# Changes to a minibinder against an Acer X8 domain-containing protein

The target is an X8 domain-containing protein from Acer.

Target sequence: MLQRKWCIAKNGTSDDLLQSNVDYACANGADCGPIQVDQACYYPNTNFNHASFAMNSYFHTVGAVPANCDFNNSGRVVFFDPSYHDCIYPSS

Starting binder sequence: DKGFKELMKFIKKILKKSKNPKKAELIEELLEKFLEQLKKIAGKKSPEELEEEIKEIIYYAFNAVGNEEISPSEAKELARYMLNYVLYQ

The two are predicted to dock like this:
């Protein structure tokens, strides 16, 4: 394994765009079950947290290349594992 | 050791402003985990690359976990502590 990468939301992305990113990712292949109420990635209940998980799930579903992390210039590829507690971000 | 203890002391100082202990605890946990990850790759990256990744880690931990406010000056100082720890252990 060379270097693992993830896609998360950029700092300062508007709530409207974060919500749009969730909707798009979930409609286009992301597994959005984990960001639902009482699921591992629900808490903290913020648009930033939910969008970052959904965007990353999309990123690794359709192909982990920079274009698939753009999300109208609101996504950023990172090289640290954003997982926490039982909320596991896919990375392959 | 003393570098790690000083870093954690600074993190806790920033987090004392938090009105939500659960959010503060998670931010601290994330920052500690990410420091451990960074130490594993520190020899493979330039100080400049590490600094950029540290900035992203700080941003993620504070925004993803609960939008705990961190001032730009606090973020810059935290990044300096984290970089020094990662480079010099």

All structures and binding outcomes described here are computed predictions, not measurements.

Candidate 1. Introduce Leu26Met and what you get is no real shift in predicted binding. In the binder's second helix, Leu26 rests against the target's His85, and methionine does the same. Both side chains are nonpolar and similar in size, which probably makes them interchangeable against this ring. The starting design remains the current lead.

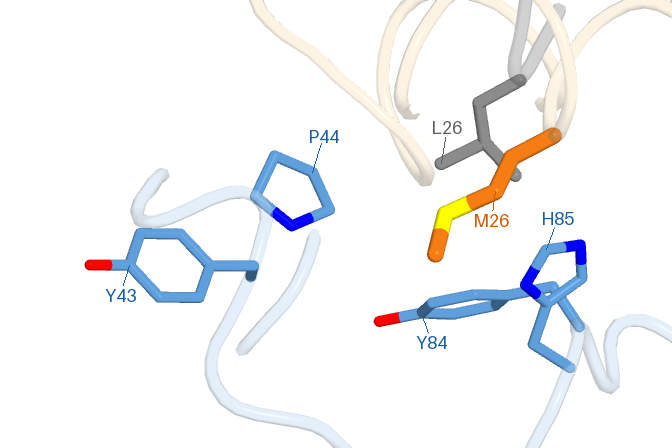
Leu26Met near the target's Tyr43, Pro44, Tyr84 and His85, with the old side chain in gray, the new one in orange and target residues in blue. In every panel, a dashed line is a polar contact in that particular model; the text counts only contacts that most of the models share.

Candidate 2. One would expect the Glu56Lys variant to bind about as tightly as the current lead. Glu56, in the binder's third helix, forms a salt bridge with the target's Arg76. Lysine gives up that pairing but lies along target Arg76 and Val78 and hydrogen-bonds to the backbone of Val77. Elsewhere, binder Tyr60 trades its hydrogen bond to target Pro82 for one to Tyr89. Gains and losses seem to cancel, and the change is not kept.

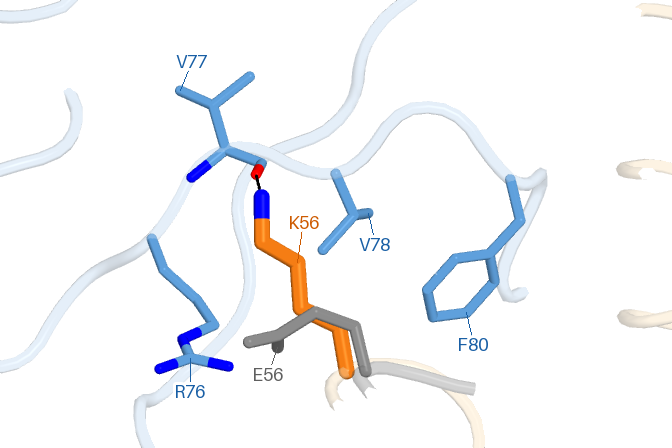
Glu56Lys with the target's Arg76, Val77, Val78 and Phe80.

Candidate 3. If Phe34Arg + Glu56Asp + Tyr59His is engineered into this binder, the target is predicted to find it a far looser partner. In the current lead, Phe34 sits against target Phe80 and Pro82, Glu56 pairs with target Arg76, and Tyr59 meets target Asn11 and Phe48. The variant cannot be placed reliably, so its contacts are unknown. A charge facing nonpolar rings is a plausible cost, but the three changes cannot be separated. All are dropped.

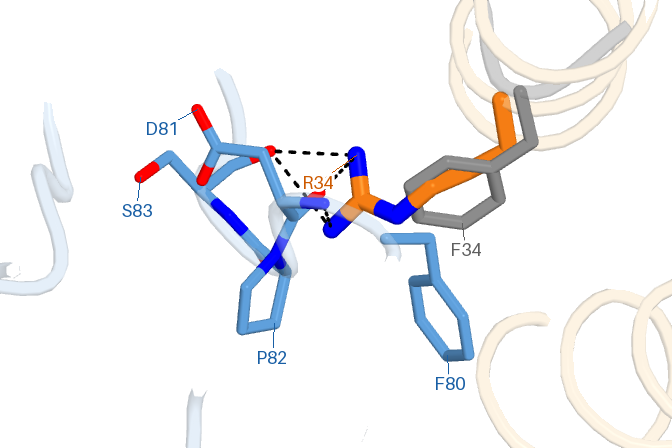
Phe34Arg with the target's Phe80, Asp81, Pro82 and Ser83.

Candidate 4. Under Glu56Met + Ile57Glu + Val65Gln, the modelled interface becomes much weaker. All three sit in the binder's third helix, where Glu56 pairs with target Arg76, Ile57 contacts target Phe80 and Val65 grazes target Pro44. No dependable arrangement emerges for the variant. Methionine cannot form the salt bridge, and burying a carboxylate against phenylalanine is likely to be costly, though neither effect is isolated. The current lead stands.

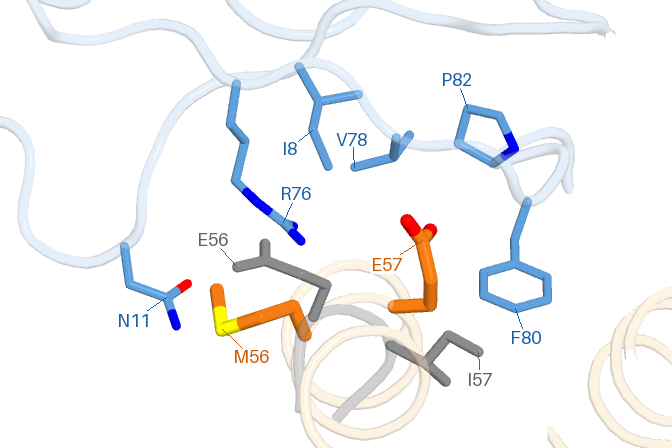
Glu56Met and Ile57Glu with target residues including Arg76, Val78 and Phe80.

Candidate 5. If Glu53Leu + Val65Arg + Asn67Ala is made, the binder is expected to bind the target worse. Beforehand, binder Glu53 leans on target Phe79, while binder Val65 and the loop residue Asn67 only brush target Pro44 and Thr46, respectively. The variant's position on the target is uncertain, and these modest old contacts do not explain the loss. None of the changes is carried forward.

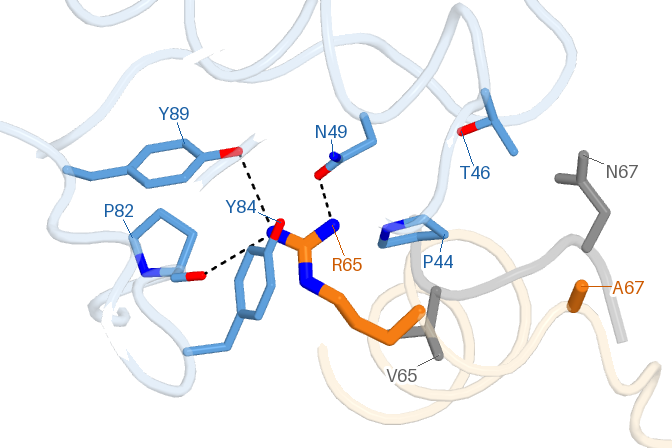
Val65Arg and Asn67Ala with target residues including Pro44, Thr46, Asn49 and Tyr84.

Candidate 6. For Gln37Asn + Tyr60Leu + Asn63Val, the prediction is that binding worsens sharply. Binder Tyr60 nestles among the target's Ile8, Phe48, Phe80 and Pro82 and hydrogen-bonds to the Pro82 backbone. Binder Gln37 bonds to the backbone of target Asp81, and binder Asn63 just reaches target Asn11. Leucine has neither tyrosine's ring nor its hydroxyl, making it the natural suspect, but there is no trustworthy model of the complex and the other changes may contribute. The set is discarded.

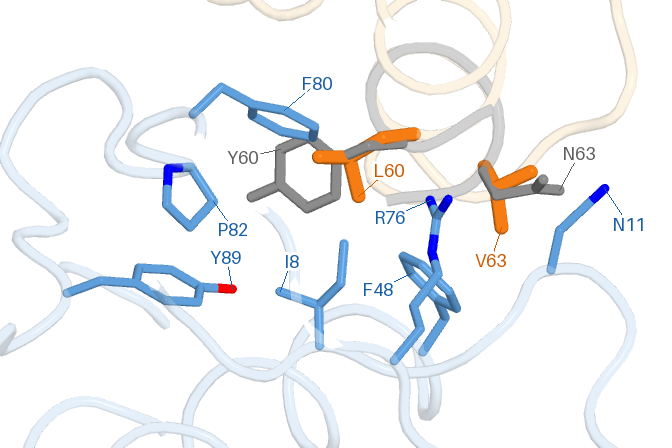
Tyr60Leu and Asn63Val with target residues including Ile8, Asn11, Phe48, Phe80 and Pro82.

Candidate 7. Introduce Gln37Glu and what you get is an improvement in predicted binding. Gln37, in the binder's second helix, hydrogen-bonds to the backbone of target Asp81, whereas glutamate hardly touches that residue. The backbone of binder Ala64 gains a hydrogen bond to target Thr46, but some packing against target His85, Pro82 and Phe79 disappears. These contacts do not readily account for the gain. The variant with Glu37 becomes the current lead.

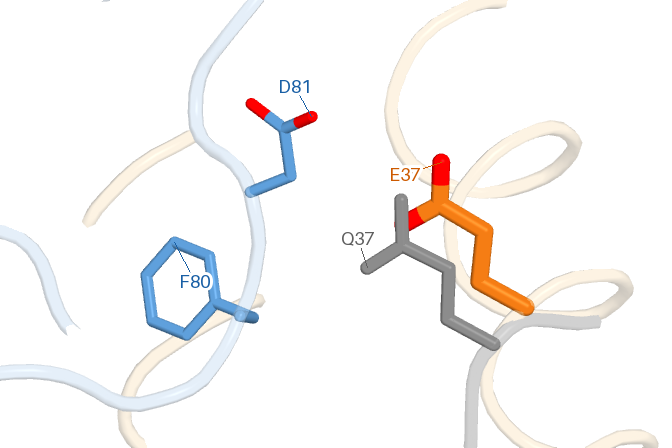
Gln37Glu with the target's Phe80 and Asp81.

Candidate 8. One would expect the Val65His variant to bind more weakly than the current lead. Valine only skims the target's Pro44 and Thr46, while the larger histidine presses against Pro44 and Tyr84. Next door, binder Ala64 gains contact with target Phe48 but loses its backbone bond to Thr46, and binder Asn63 leaves Phe48. The extra bulk may unsettle this end of the third helix. Val65 stays.

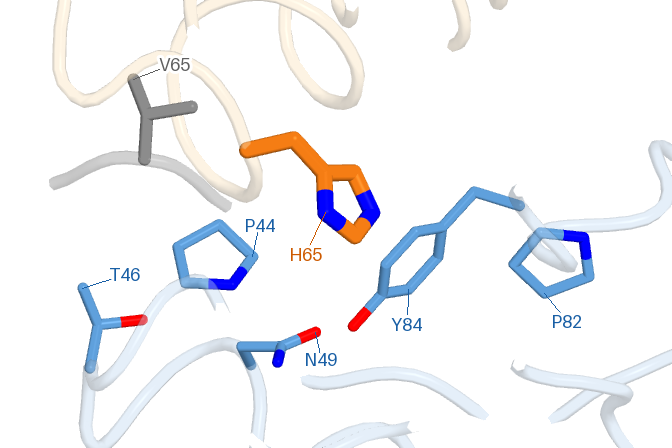
Val65His with target residues including Pro44, Thr46 and Tyr84.

Candidate 9. If Ile57Ala is engineered into this binder, the target is predicted to find it a far tighter partner. Alanine still touches target Phe80, as isoleucine does, with much less bulk. Binder Ile41 now reaches target Phe79, and binder Glu37 bonds to the backbone of target Asp81. At target His85, packing by binder Leu26 returns while a hydrogen bond from binder Glu29 goes. The smaller side chain probably lets the helices settle more closely around Phe80. Ala57 joins Glu37 in the current lead.

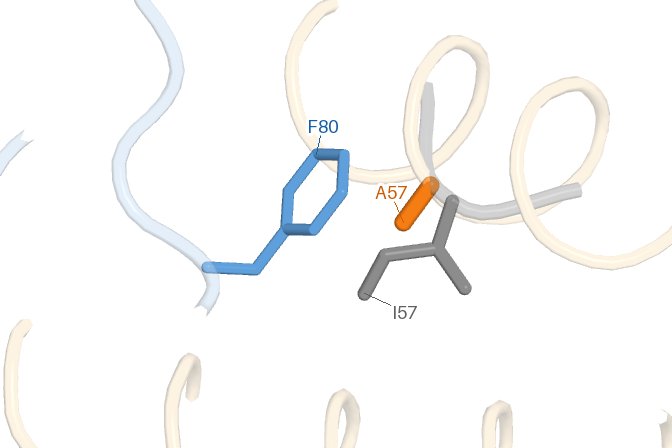
Ile57Ala with the target's Phe80.

Candidate 10. Under Glu37Gln, the computed interface becomes neither clearly stronger nor weaker. The restored glutamine keeps the hydrogen bond to the backbone of target Asp81, lies against Phe80 and Asp81, and removes a close approach of two negative charges. Binder Tyr60, however, loses touch with target Ile8. Glutamate's earlier advantage is not evident with Ala57 present, suggesting that it depends on its surroundings. The current lead retains Glu37.

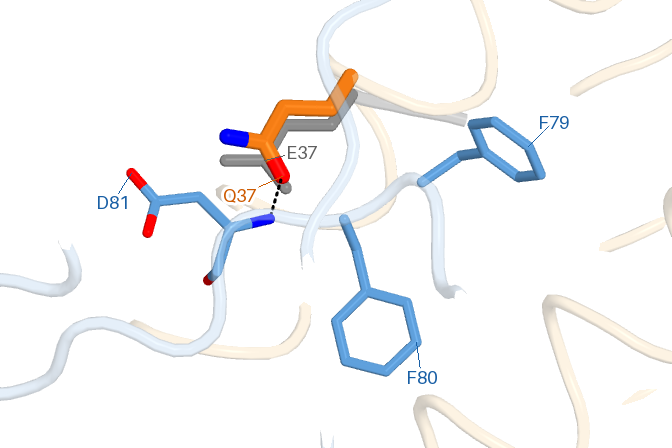
Glu37Gln with the target's Phe79, Phe80 and Asp81.

Candidate 11. If Phe34Ser is made, the binder is expected to bind the target worse. Both residues contact target Phe80 from the second helix, but a small polar serine offers far less nonpolar surface than a phenyl ring. A new salt bridge from binder Lys33 to target Asp81 and a hydrogen bond from binder Glu29 to target His85 apparently fail to compensate. Phe34 is retained.

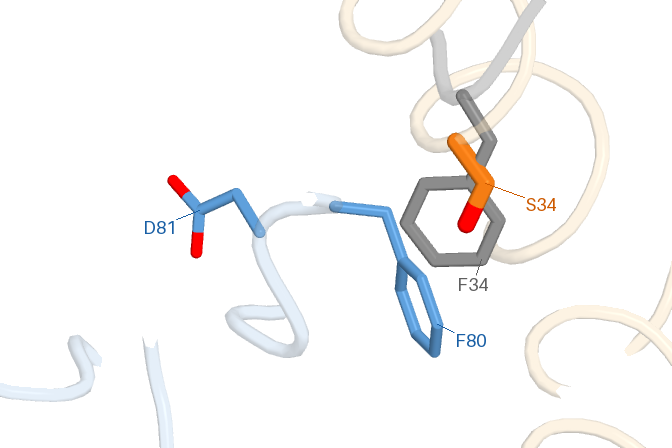
Phe34Ser with the target's Phe80 and Asp81.

Candidate 12. For Ile41Trp + Glu53Tyr + Val65Leu, the prediction is that binding worsens greatly. Binder Glu53 by now pairs with target Arg76, lies against Val78, Phe79 and Phe80, and bonds to the Phe79 backbone. Tyrosine keeps only the packing against Phe79. Binder Trp41 meets that same residue, as isoleucine does, and binder Leu65 spreads over target Pro44, Asn49 and Tyr84. Lost polar contacts and crowding by three larger side chains are both plausible causes. No change is kept.

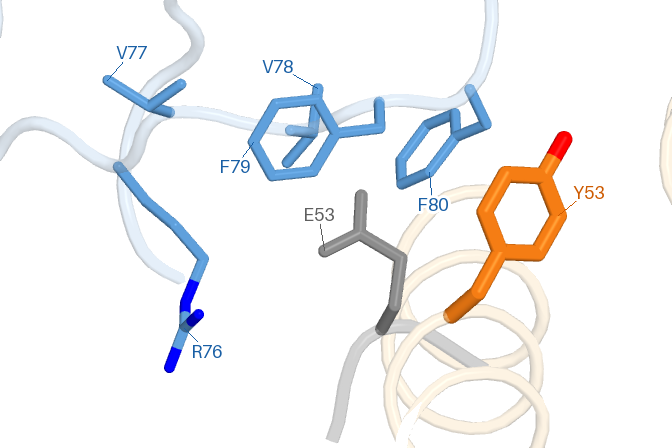
Glu53Tyr with the target's Arg76 through Phe80.

Candidate 13. Introduce Lys45Ile and what you get is essentially unchanged predicted binding. From a binder loop, Lys45 hydrogen-bonds to target Gln3 and rests on Phe79, whereas isoleucine makes no lasting contact. Those interactions seem to contribute little, perhaps because an exposed lysine is served nearly as well by water. The current lead is unchanged.

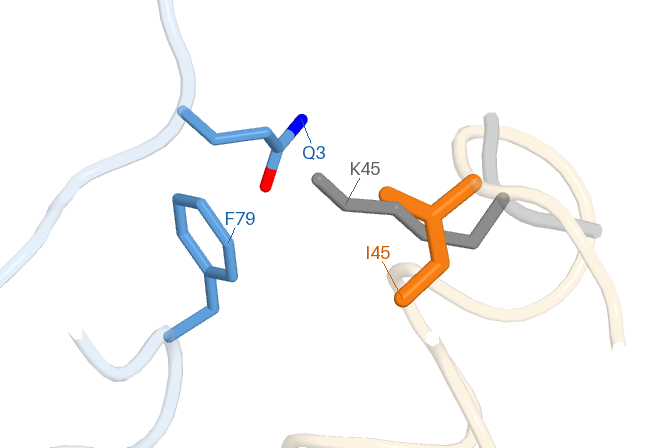
Lys45Ile with the target's Gln3 and Phe79.

Candidate 14. One would expect the Glu37Trp variant to bind far more weakly than the current lead. Tryptophan gives up the hydrogen bond to the backbone of target Asp81 and lies against Phe79 and Phe80. Binder Ile41 and Lys45 both lose target Phe79, and binder Glu53 loses target Val78. Although an aromatic ring looks suited to these phenylalanines, its bulk seems to displace existing packing. Glu37 stays.

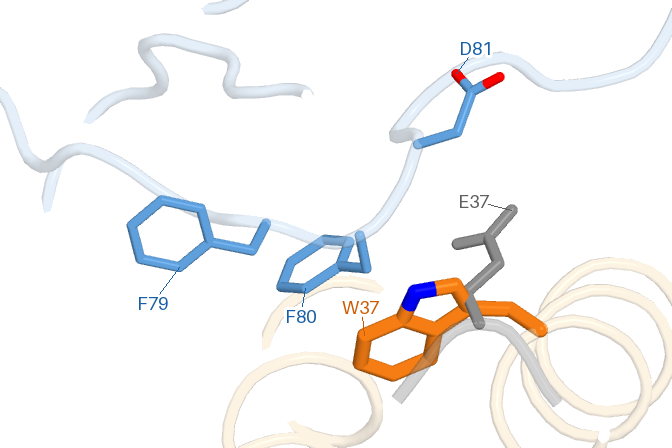
Glu37Trp with the target's Phe79, Phe80 and Asp81.

Candidate 15. If Leu26Thr + Glu53Gln + Asn63Ala is engineered into this binder, the target is predicted to find it a tighter partner. Gln53 loses the salt bridge to target Arg76 but bonds to the backbones of both Val77 and Phe79, as suits an amide that can donate and accept hydrogen bonds. Thr26 largely withdraws from target His85, and Ala63 keeps target Phe48 while losing a bond to Asn11. Binder Leu38 and Ala64 gain contacts with target Phe80 and Tyr84, respectively. No single change can be credited, and all three enter the current lead.

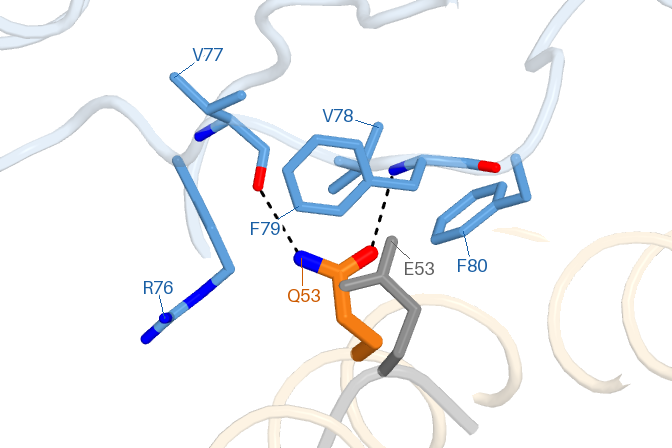
Glu53Gln with the target's Arg76 through Phe80.

Candidate 16. Under Lys44Glu, the modelled interface stays about as strong. Lys44, at the end of the binder's second helix, scarcely reaches target Gln3, while glutamate forms a hydrogen bond to it. As with the change at binder position 45, a bond to this target residue appears to matter little. The change is not adopted.

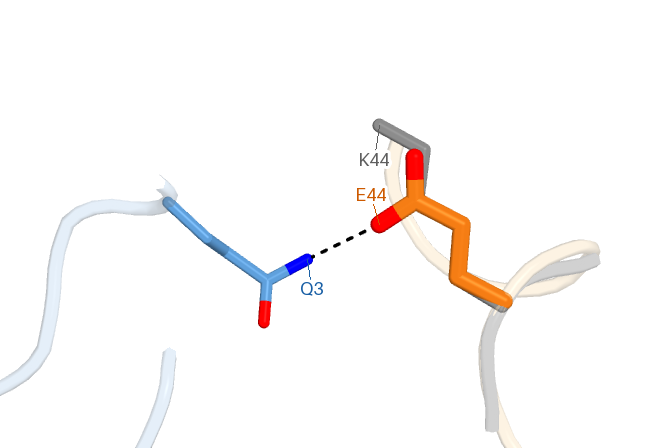
Lys44Glu with the target's Gln3.

The best design overall is candidate 15, which carries Leu26Thr + Gln37Glu + Glu53Gln + Ile57Ala + Asn63Ala. It is predicted to bind far better than the starting design, and its interface is modelled with confidence.

Final binder sequence: DKGFKELMKFIKKILKKSKNPKKAETIEELLEKFLEELKKIAGKKSPEELEEQIKEAIYYAFAAVGNEEISPSEAKELARYMLNYVLYQ

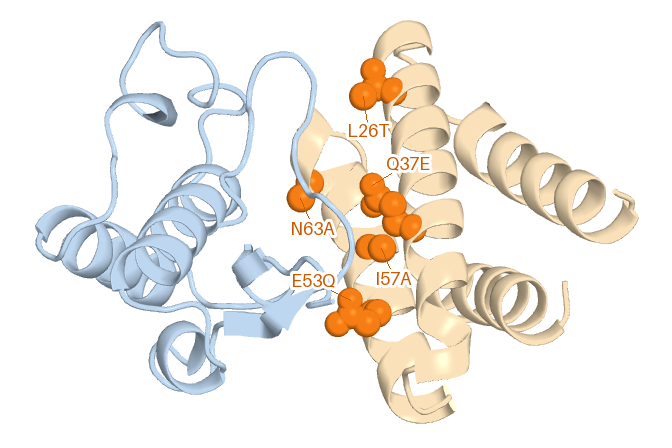
The whole final complex, with the target in pale blue, the binder in pale orange and side chains that differ from the start as orange spheres.

The predictions favor a closely fitted nonpolar surface around the target's Phe80, with aromatic residues at binder positions 34 and 60, leucine at 38 and a small alanine at 57. Single changes support Phe34 and Ala57. The case for Tyr60 rests on a combined change and on its contacts with target Ile8, Phe48, Phe80 and Pro82.

Around this core, they favor polar side chains that reach the target's backbone: glutamate or glutamine at binder position 37 for target Asp81 and, less certainly, glutamine at 53 for target Val77 and Phe79. Binder Lys33 also bonds to the backbone but is never varied. Binder positions 26, 44, 45 and 56 tolerate the single changes tried, even one that removes a salt bridge to target Arg76.

The predictions argue against serine at 34, tryptophan at 37, and bulk or possibly charge at 57. Every variant with a residue larger than valine at 65 also fares worse, though only histidine is tried alone. Against this target, leaving room for a close fit appears to matter more than adding contacts with larger side chains.